# Reading a minibinder interface on a YgiT-type zinc finger protein

The starting design is a mostly helical, 93-residue minibinder that lays a short strand alongside a strand of its target, a YgiT-type zinc finger domain-containing protein from Clostridia.

Target sequence: MKNDQSICPVCGGTLEEKLIQLDFRYKGRLIVIEGVPAQVCKDCGEQLISARTSKDIDVLLDSDIKPIKQINVPVLPFRHIAQA

Starting binder: PEDIDAIVEMLREFLRESRELDPEAVFLEFSRILDRAMERFDPDRFRELVRRMAEDEELFRLLDEAFGSDDFQFPIRARRYYRMFRRMREARN

The backbones of binder F74 and I76 hydrogen bond to target I49 and Q47. Just upstream, binder loop residues D70 and F72 meet the start of a target helix, at R52 and A51. Downstream, the binder's last helix presents R77 to target E46, and R79 and R83 to target D58. Off to one side, binder L28 touches target P9.

All structures and binding effects here are computed estimates, and experiments would be needed to confirm them. Each candidate is built from and compared with the baseline, the best design up to that point.

## The central strand

The first candidate combines Q73Y and F74N, and the predicted effect on binding is strongly unfavorable. In the baseline, binder Q73 lies against target L48 and S50, while F74 covers I49, A51 and S54. With tyrosine and asparagine there, the binder cannot be placed reliably. Losing the ring over a largely nonpolar patch is a plausible cause, but either replacement could contribute.

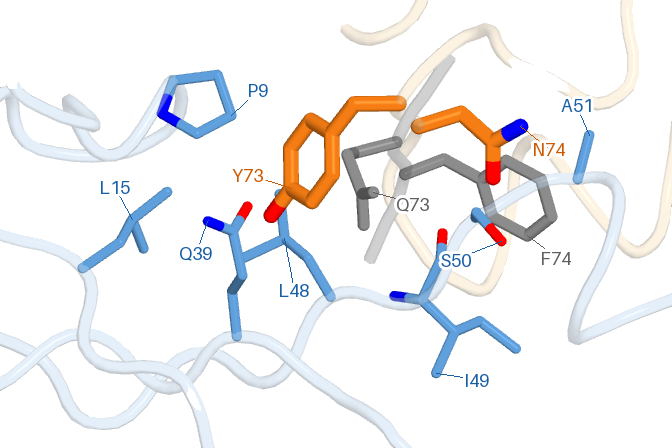
Q73Y and F74N overlaid on the earlier pose near target L48, I49, S50 and A51, with old side chains gray, new ones orange and target residues blue. These views use one predicted model apiece and draw its polar contacts as dashes; the discussion ignores those that don't recur across predictions.

Predicted binding after D71E and Q73D is far worse than the baseline's. Binder D71 only grazes target R52, whereas Q73 hydrogen bonds to the backbone of S50. The candidate's position is again uncertain. A negative charge beside target L48 may be costly, though the pair cannot be separated.

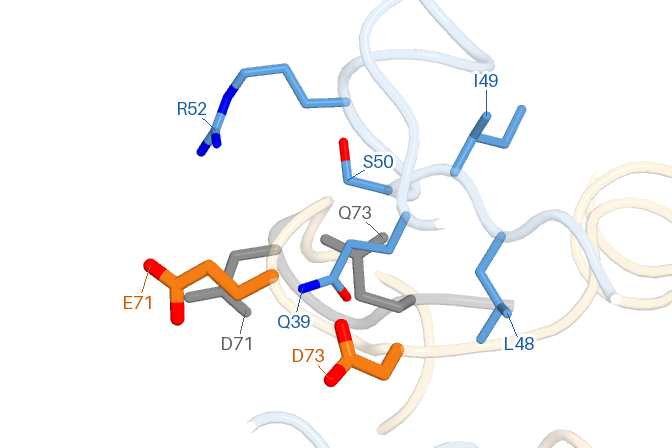
Q73D and D71E overlaid on the earlier pose near target L48, S50 and R52.

Relative to the baseline, F74K seems in the model to strongly disfavor complex formation. This replacement alone leaves no trustworthy bound arrangement. A flexible, charged lysine is probably a poor substitute for a flat ring against target I49 and A51.

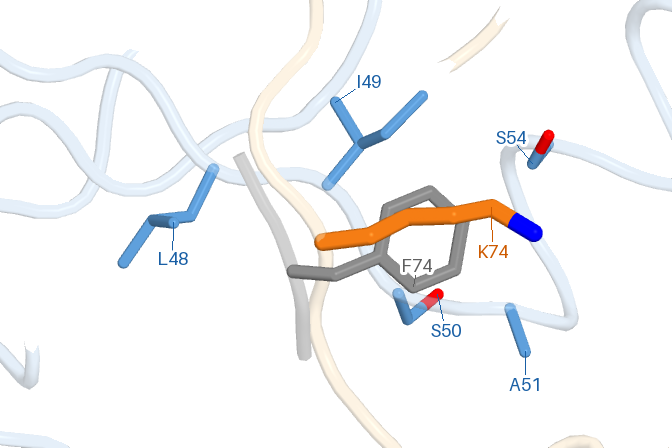
F74K beside target I49, A51 and S54.

## The last helix and the far flank

Given R80K, the binder is expected to bind better. Neither arginine nor lysine keeps a lasting contact with the target here. Binder D70 does gain a salt bridge with target R52, but the contacts don't reveal how the distant replacement would cause that. K80 joins the baseline.

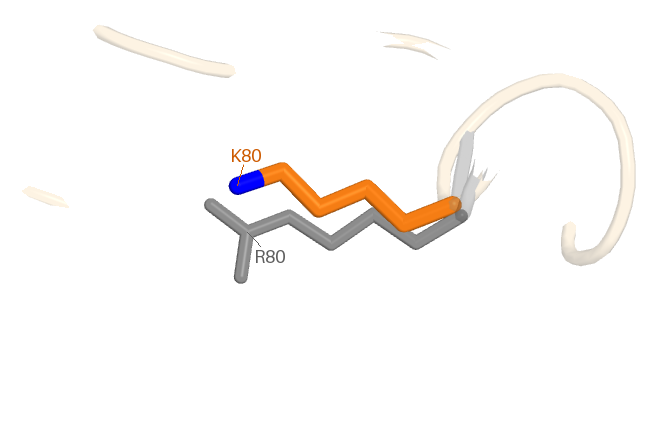
R80K, with no target residue near enough to draw.

The computed effect of D22S with I76V is favorable. Binder position 22 stays off the interface. V76, a methyl group smaller than isoleucine, keeps the same contacts with target L22, Q47 and I49, including the backbone hydrogen bond to Q47. A compact branched side chain evidently suffices, but the contacts don't explain the gain or assign it to either replacement. Both carry forward.

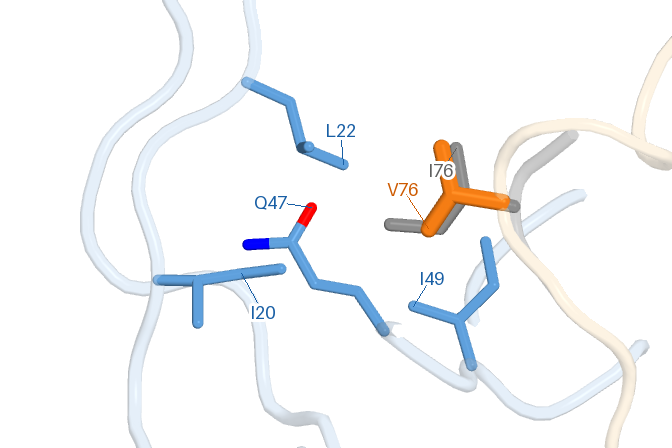
I76V among target I20, L22, Q47 and I49.

With E24R and R83E, modelled binding falls far below the baseline's. Binder R24 reaches target P9 and the backbone of I7, contacts that E24 lacks. But R83's salt bridge with target D58 gives way to a glutamate close to that same negative charge, and binder D70 and R79 lose some packing. Repulsion is the likeliest explanation, although neither replacement is tried alone.

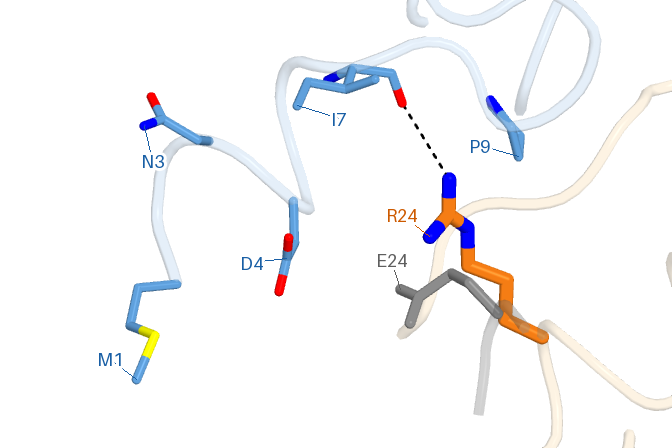
E24R near target I7 and P9.

## The loop and strand beside the target helix

D70G is predicted to strongly disfavor the complex. Binder D70 rests against target A51 and R52, makes a backbone hydrogen bond to R52 and pairs its charge with K55. Glycine merely brushes A51. Although binder F67 now reaches A51, R79, Y82 and R86 lose contacts along the target helix. The aspartate probably both complements this positive patch and holds the loop in shape.

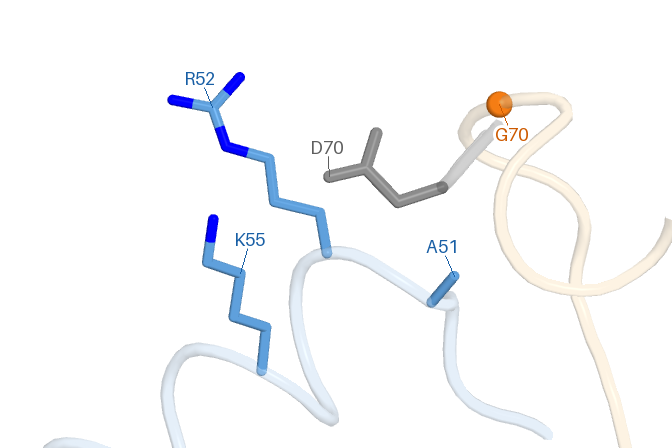
D70G beside target A51, R52 and K55.

If the binder receives Q73L and R79V, the prediction is that it will bind worse. Binder L73 keeps glutamine's current neighbors, target Q39, I49 and S50, and adds L48. V79 touches I49 but gives up arginine's hydrogen bond to S54, contact with I57 and salt bridge with D58. The binder shifts, making new contacts at target D23 and F24 while its D70 loses hold of R52. Valine looks too short and nonpolar to do arginine's job.

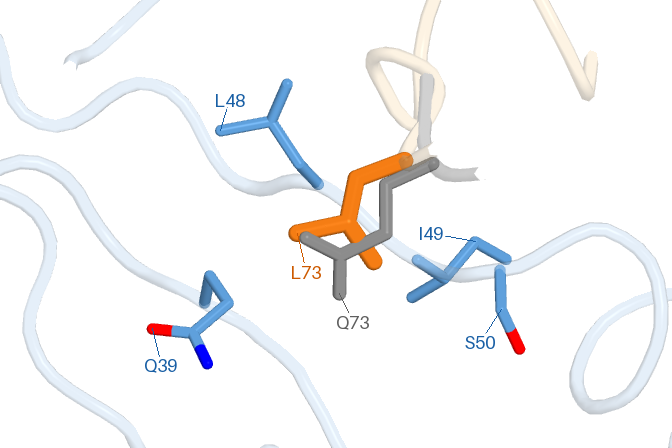
Q73L beside target Q39, L48, I49 and S50.

Pairing Q73M with R79V also has an unfavorable predicted effect. Binder M73 spreads farther, adding target A38 and L48, while V79 again trades the target helix for I49. The binder shifts, and its D70 loses the backbone bond to R52 and the salt bridge with K55. Suspicion falls on R79V, the replacement these two candidates share.

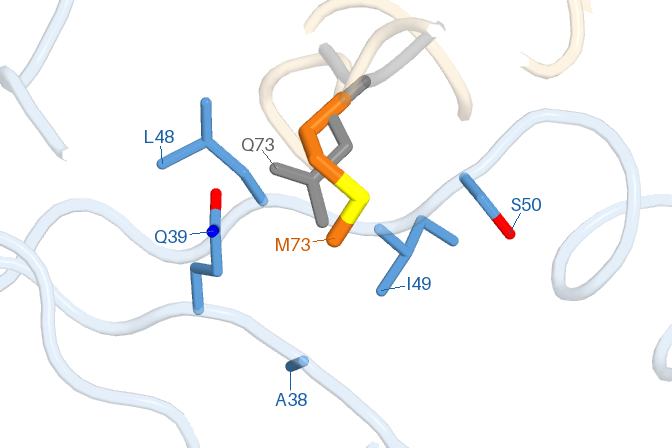
Q73M beside target A38, Q39, L48, I49 and S50.

Computed binding after F72A is far worse than the baseline's. Alanine preserves the backbone hydrogen bond to target A51 but loses the ring's contact with it. Binder D70 also slips off A51, and Q73 off I49. The ring may brace this whole stretch, something the backbone bond alone apparently cannot do.

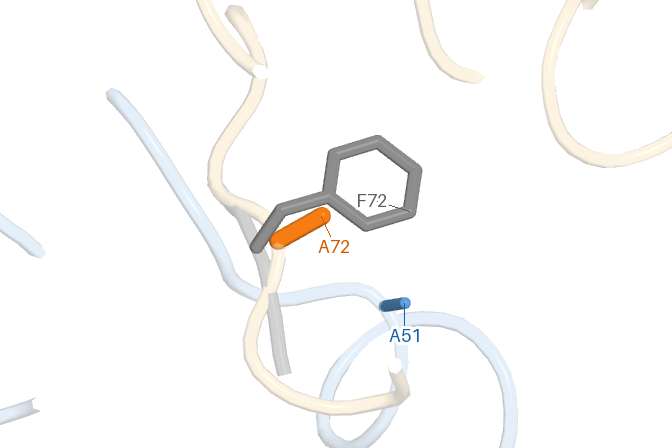
F72A next to target A51.

On its own, Q73L appears in the prediction to favor complex formation. Leucine touches the same target residues as glutamine, Q39, I49 and S50, and may suit this partly nonpolar strand surface better. On the flank, binder E24 gains contact with target P9, and L28 with V10. L73 enters the baseline, and the result further implicates R79V in the earlier pairing.

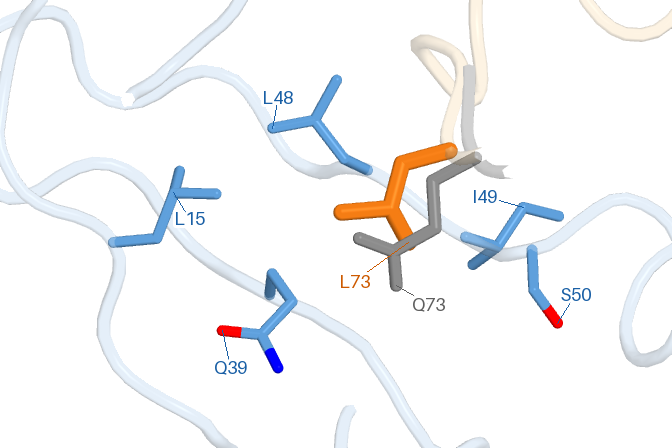
Q73L among target L15, Q39, L48, I49 and S50.

A binder carrying S31K and F74L is expected to bind much worse. Binder S31 has no persistent target partner, while F74 covers target I49, A51 and S54. The candidate has no dependable placement. Leucine is nonpolar too, so the ring's size and shape may matter, but S31K could share the blame.

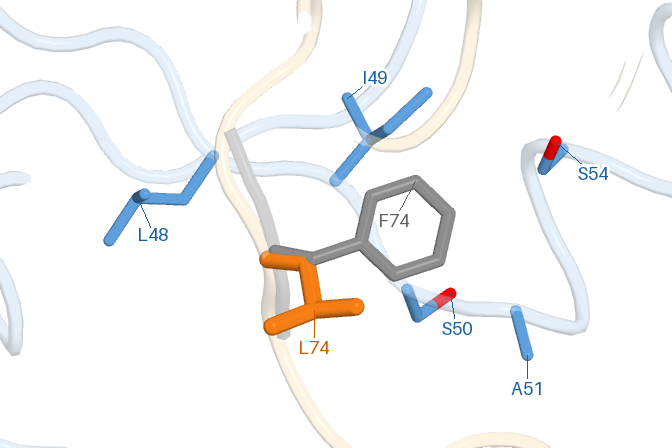
F74L near target I49, A51 and S54.

## The surrounding helices and the interface core

The predicted effect of E55R is essentially nil. This binder position stays clear of the target with either charge, which probably explains the tolerance. Binder R79 loses its hydrogen bond to the backbone of target S54 without evident cost. The baseline keeps E55.

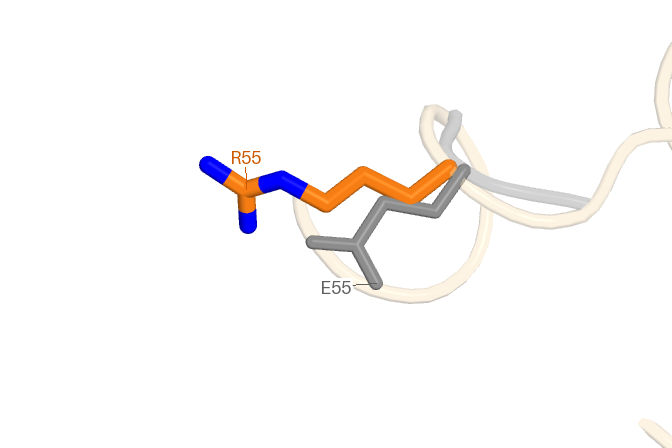
E55R, with no target residue within drawing range.

When D70G is tried in the updated baseline, predicted binding is again far worse. Binder D70 now forms salt bridges with both target R52 and K55. Glycine loses these and the backbone bond to R52, only skimming S50, A51 and R52. Binder F67 picks up A51 and K55, but that apparently does not compensate.

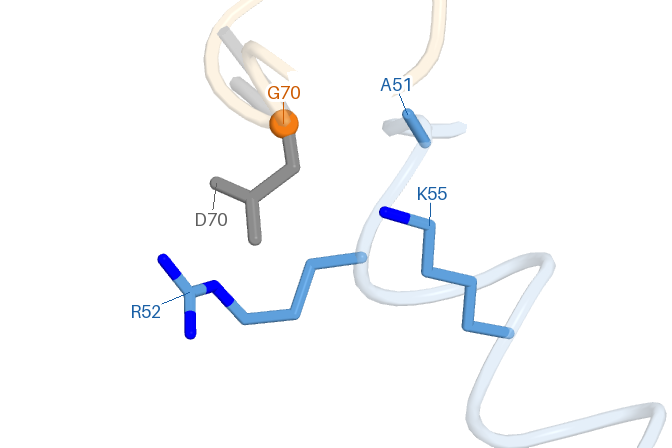
D70G in the updated baseline, near target A51, R52 and K55.

Together, F74Q and R79H are computed to disfavor the complex. Binder Q74 keeps the backbone bond and contact with target I49 and hydrogen bonds to S54, but no longer covers A51. H79 touches F24, S54 and I57 and hydrogen bonds to S54 and D58, yet the salt bridge is gone. Binder L73 also loses I49 and S50. The new polar contacts seem not to repay the lost packing and charge pairing, though each replacement's share is unknown.

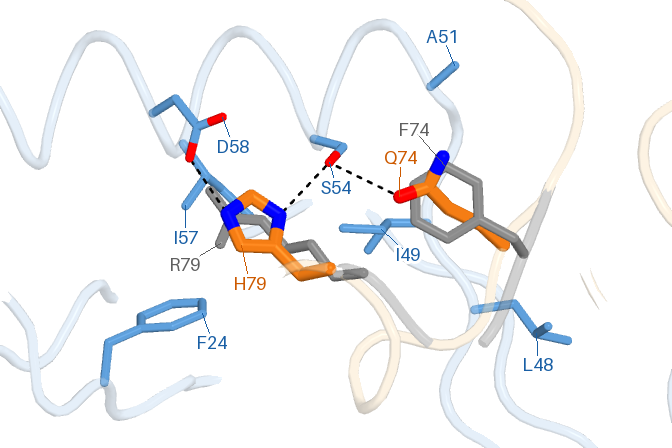
F74Q and R79H near target F24, I49, A51, S54, I57 and D58.

With F67A, the binder is predicted to bind less well. Neither side chain holds a consistent target contact, and the only change is a new contact between binder Y82 and target K55, so the interface does not explain the loss. The ring may support the binder's own fold just before the loop.

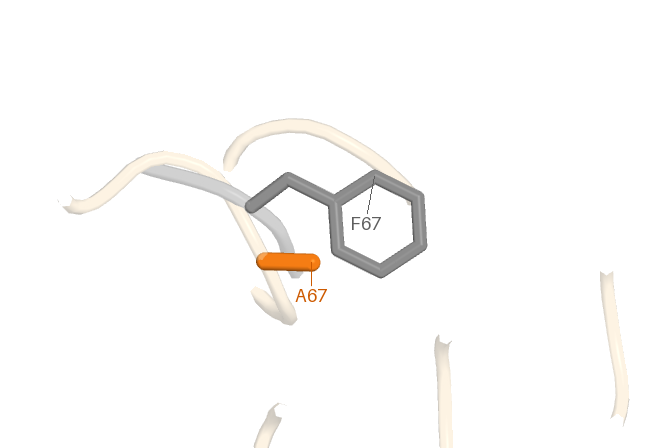
F67A, with no target residue close enough to show.

The modelled effect of D71E with F72A is strongly unfavorable. Binder position 71 just grazes target S50 with either acid. A72 again keeps its backbone bond to A51 but loses the side-chain contact. Since F72A alone brings a large predicted loss in an earlier baseline, it is probably the main cause.

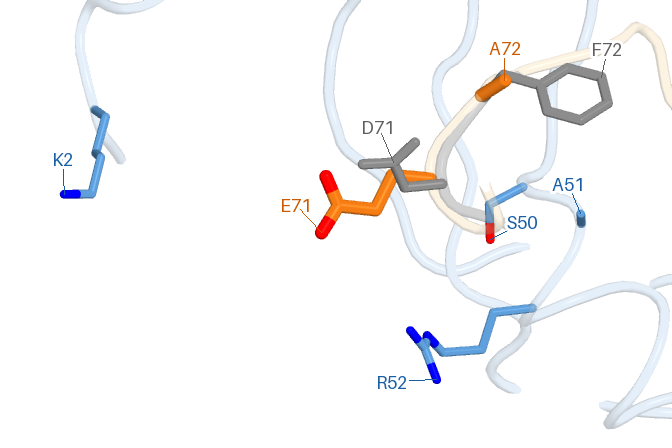
F72A and D71E near target S50, A51 and R52.

Expected binding after R79Q is worse than the baseline's. Glutamine retains the hydrogen bonds to target S54 but loses the packing against S54 and I57 and the salt bridge with D58. Binder F67 gains contacts on the target helix, while F72 leaves A51 and the flank loosens at P9 and V10. As with valine and histidine, the missing ingredient seems to be arginine's combination of reach and positive charge.

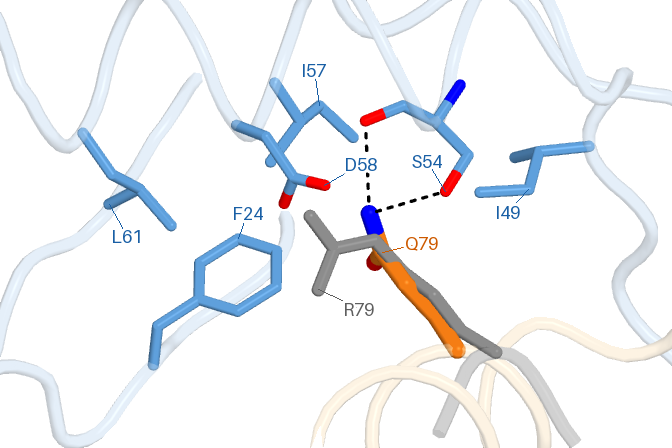
R79Q beside target S54, I57 and D58.

## What this target wants

The best design carries D22S, Q73L, I76V and R80K. It is predicted to bind far better than the starting design, with a confidently modelled interface.

Final binder: PEDIDAIVEMLREFLRESRELSPEAVFLEFSRILDRAMERFDPDRFRELVRRMAEDEELFRLLDEAFGSDDFLFPVRARKYYRMFRRMREARN

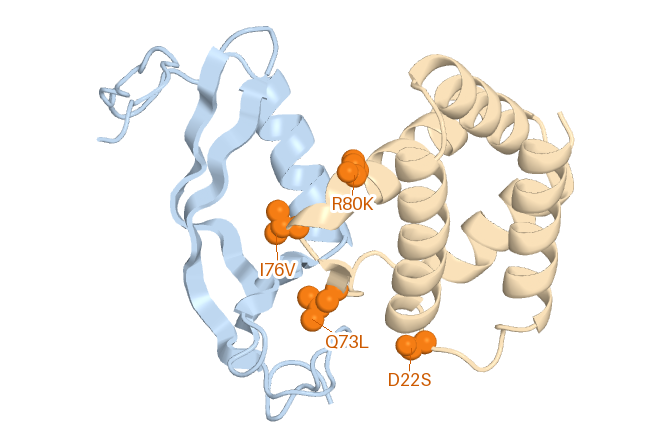
The final complex, with the target pale blue, the binder pale orange and side chains that differ from the start as orange spheres.

The predictions favor a short binder strand paired with target Q47 to I49, with phenylalanines at binder positions 72 and 74 against target A51 and, for F74, I49 and S54. Leucine is preferred over glutamine at 73, and valine fits at 76 against target L22 and I49.

Around that core, they favor matching charges: binder D70 facing target R52 and K55, and long, positive R79 and R83 facing D58. Binder R77 also pairs with target E46, though it is never varied. Away from direct contact, F67 is worth keeping and lysine is preferred at 80.

The changes to avoid, on these predictions, are glycine at 70, removing the ring at 72 or 74, shorter neutral side chains at 79 and, probably, an acid at 73 or 83.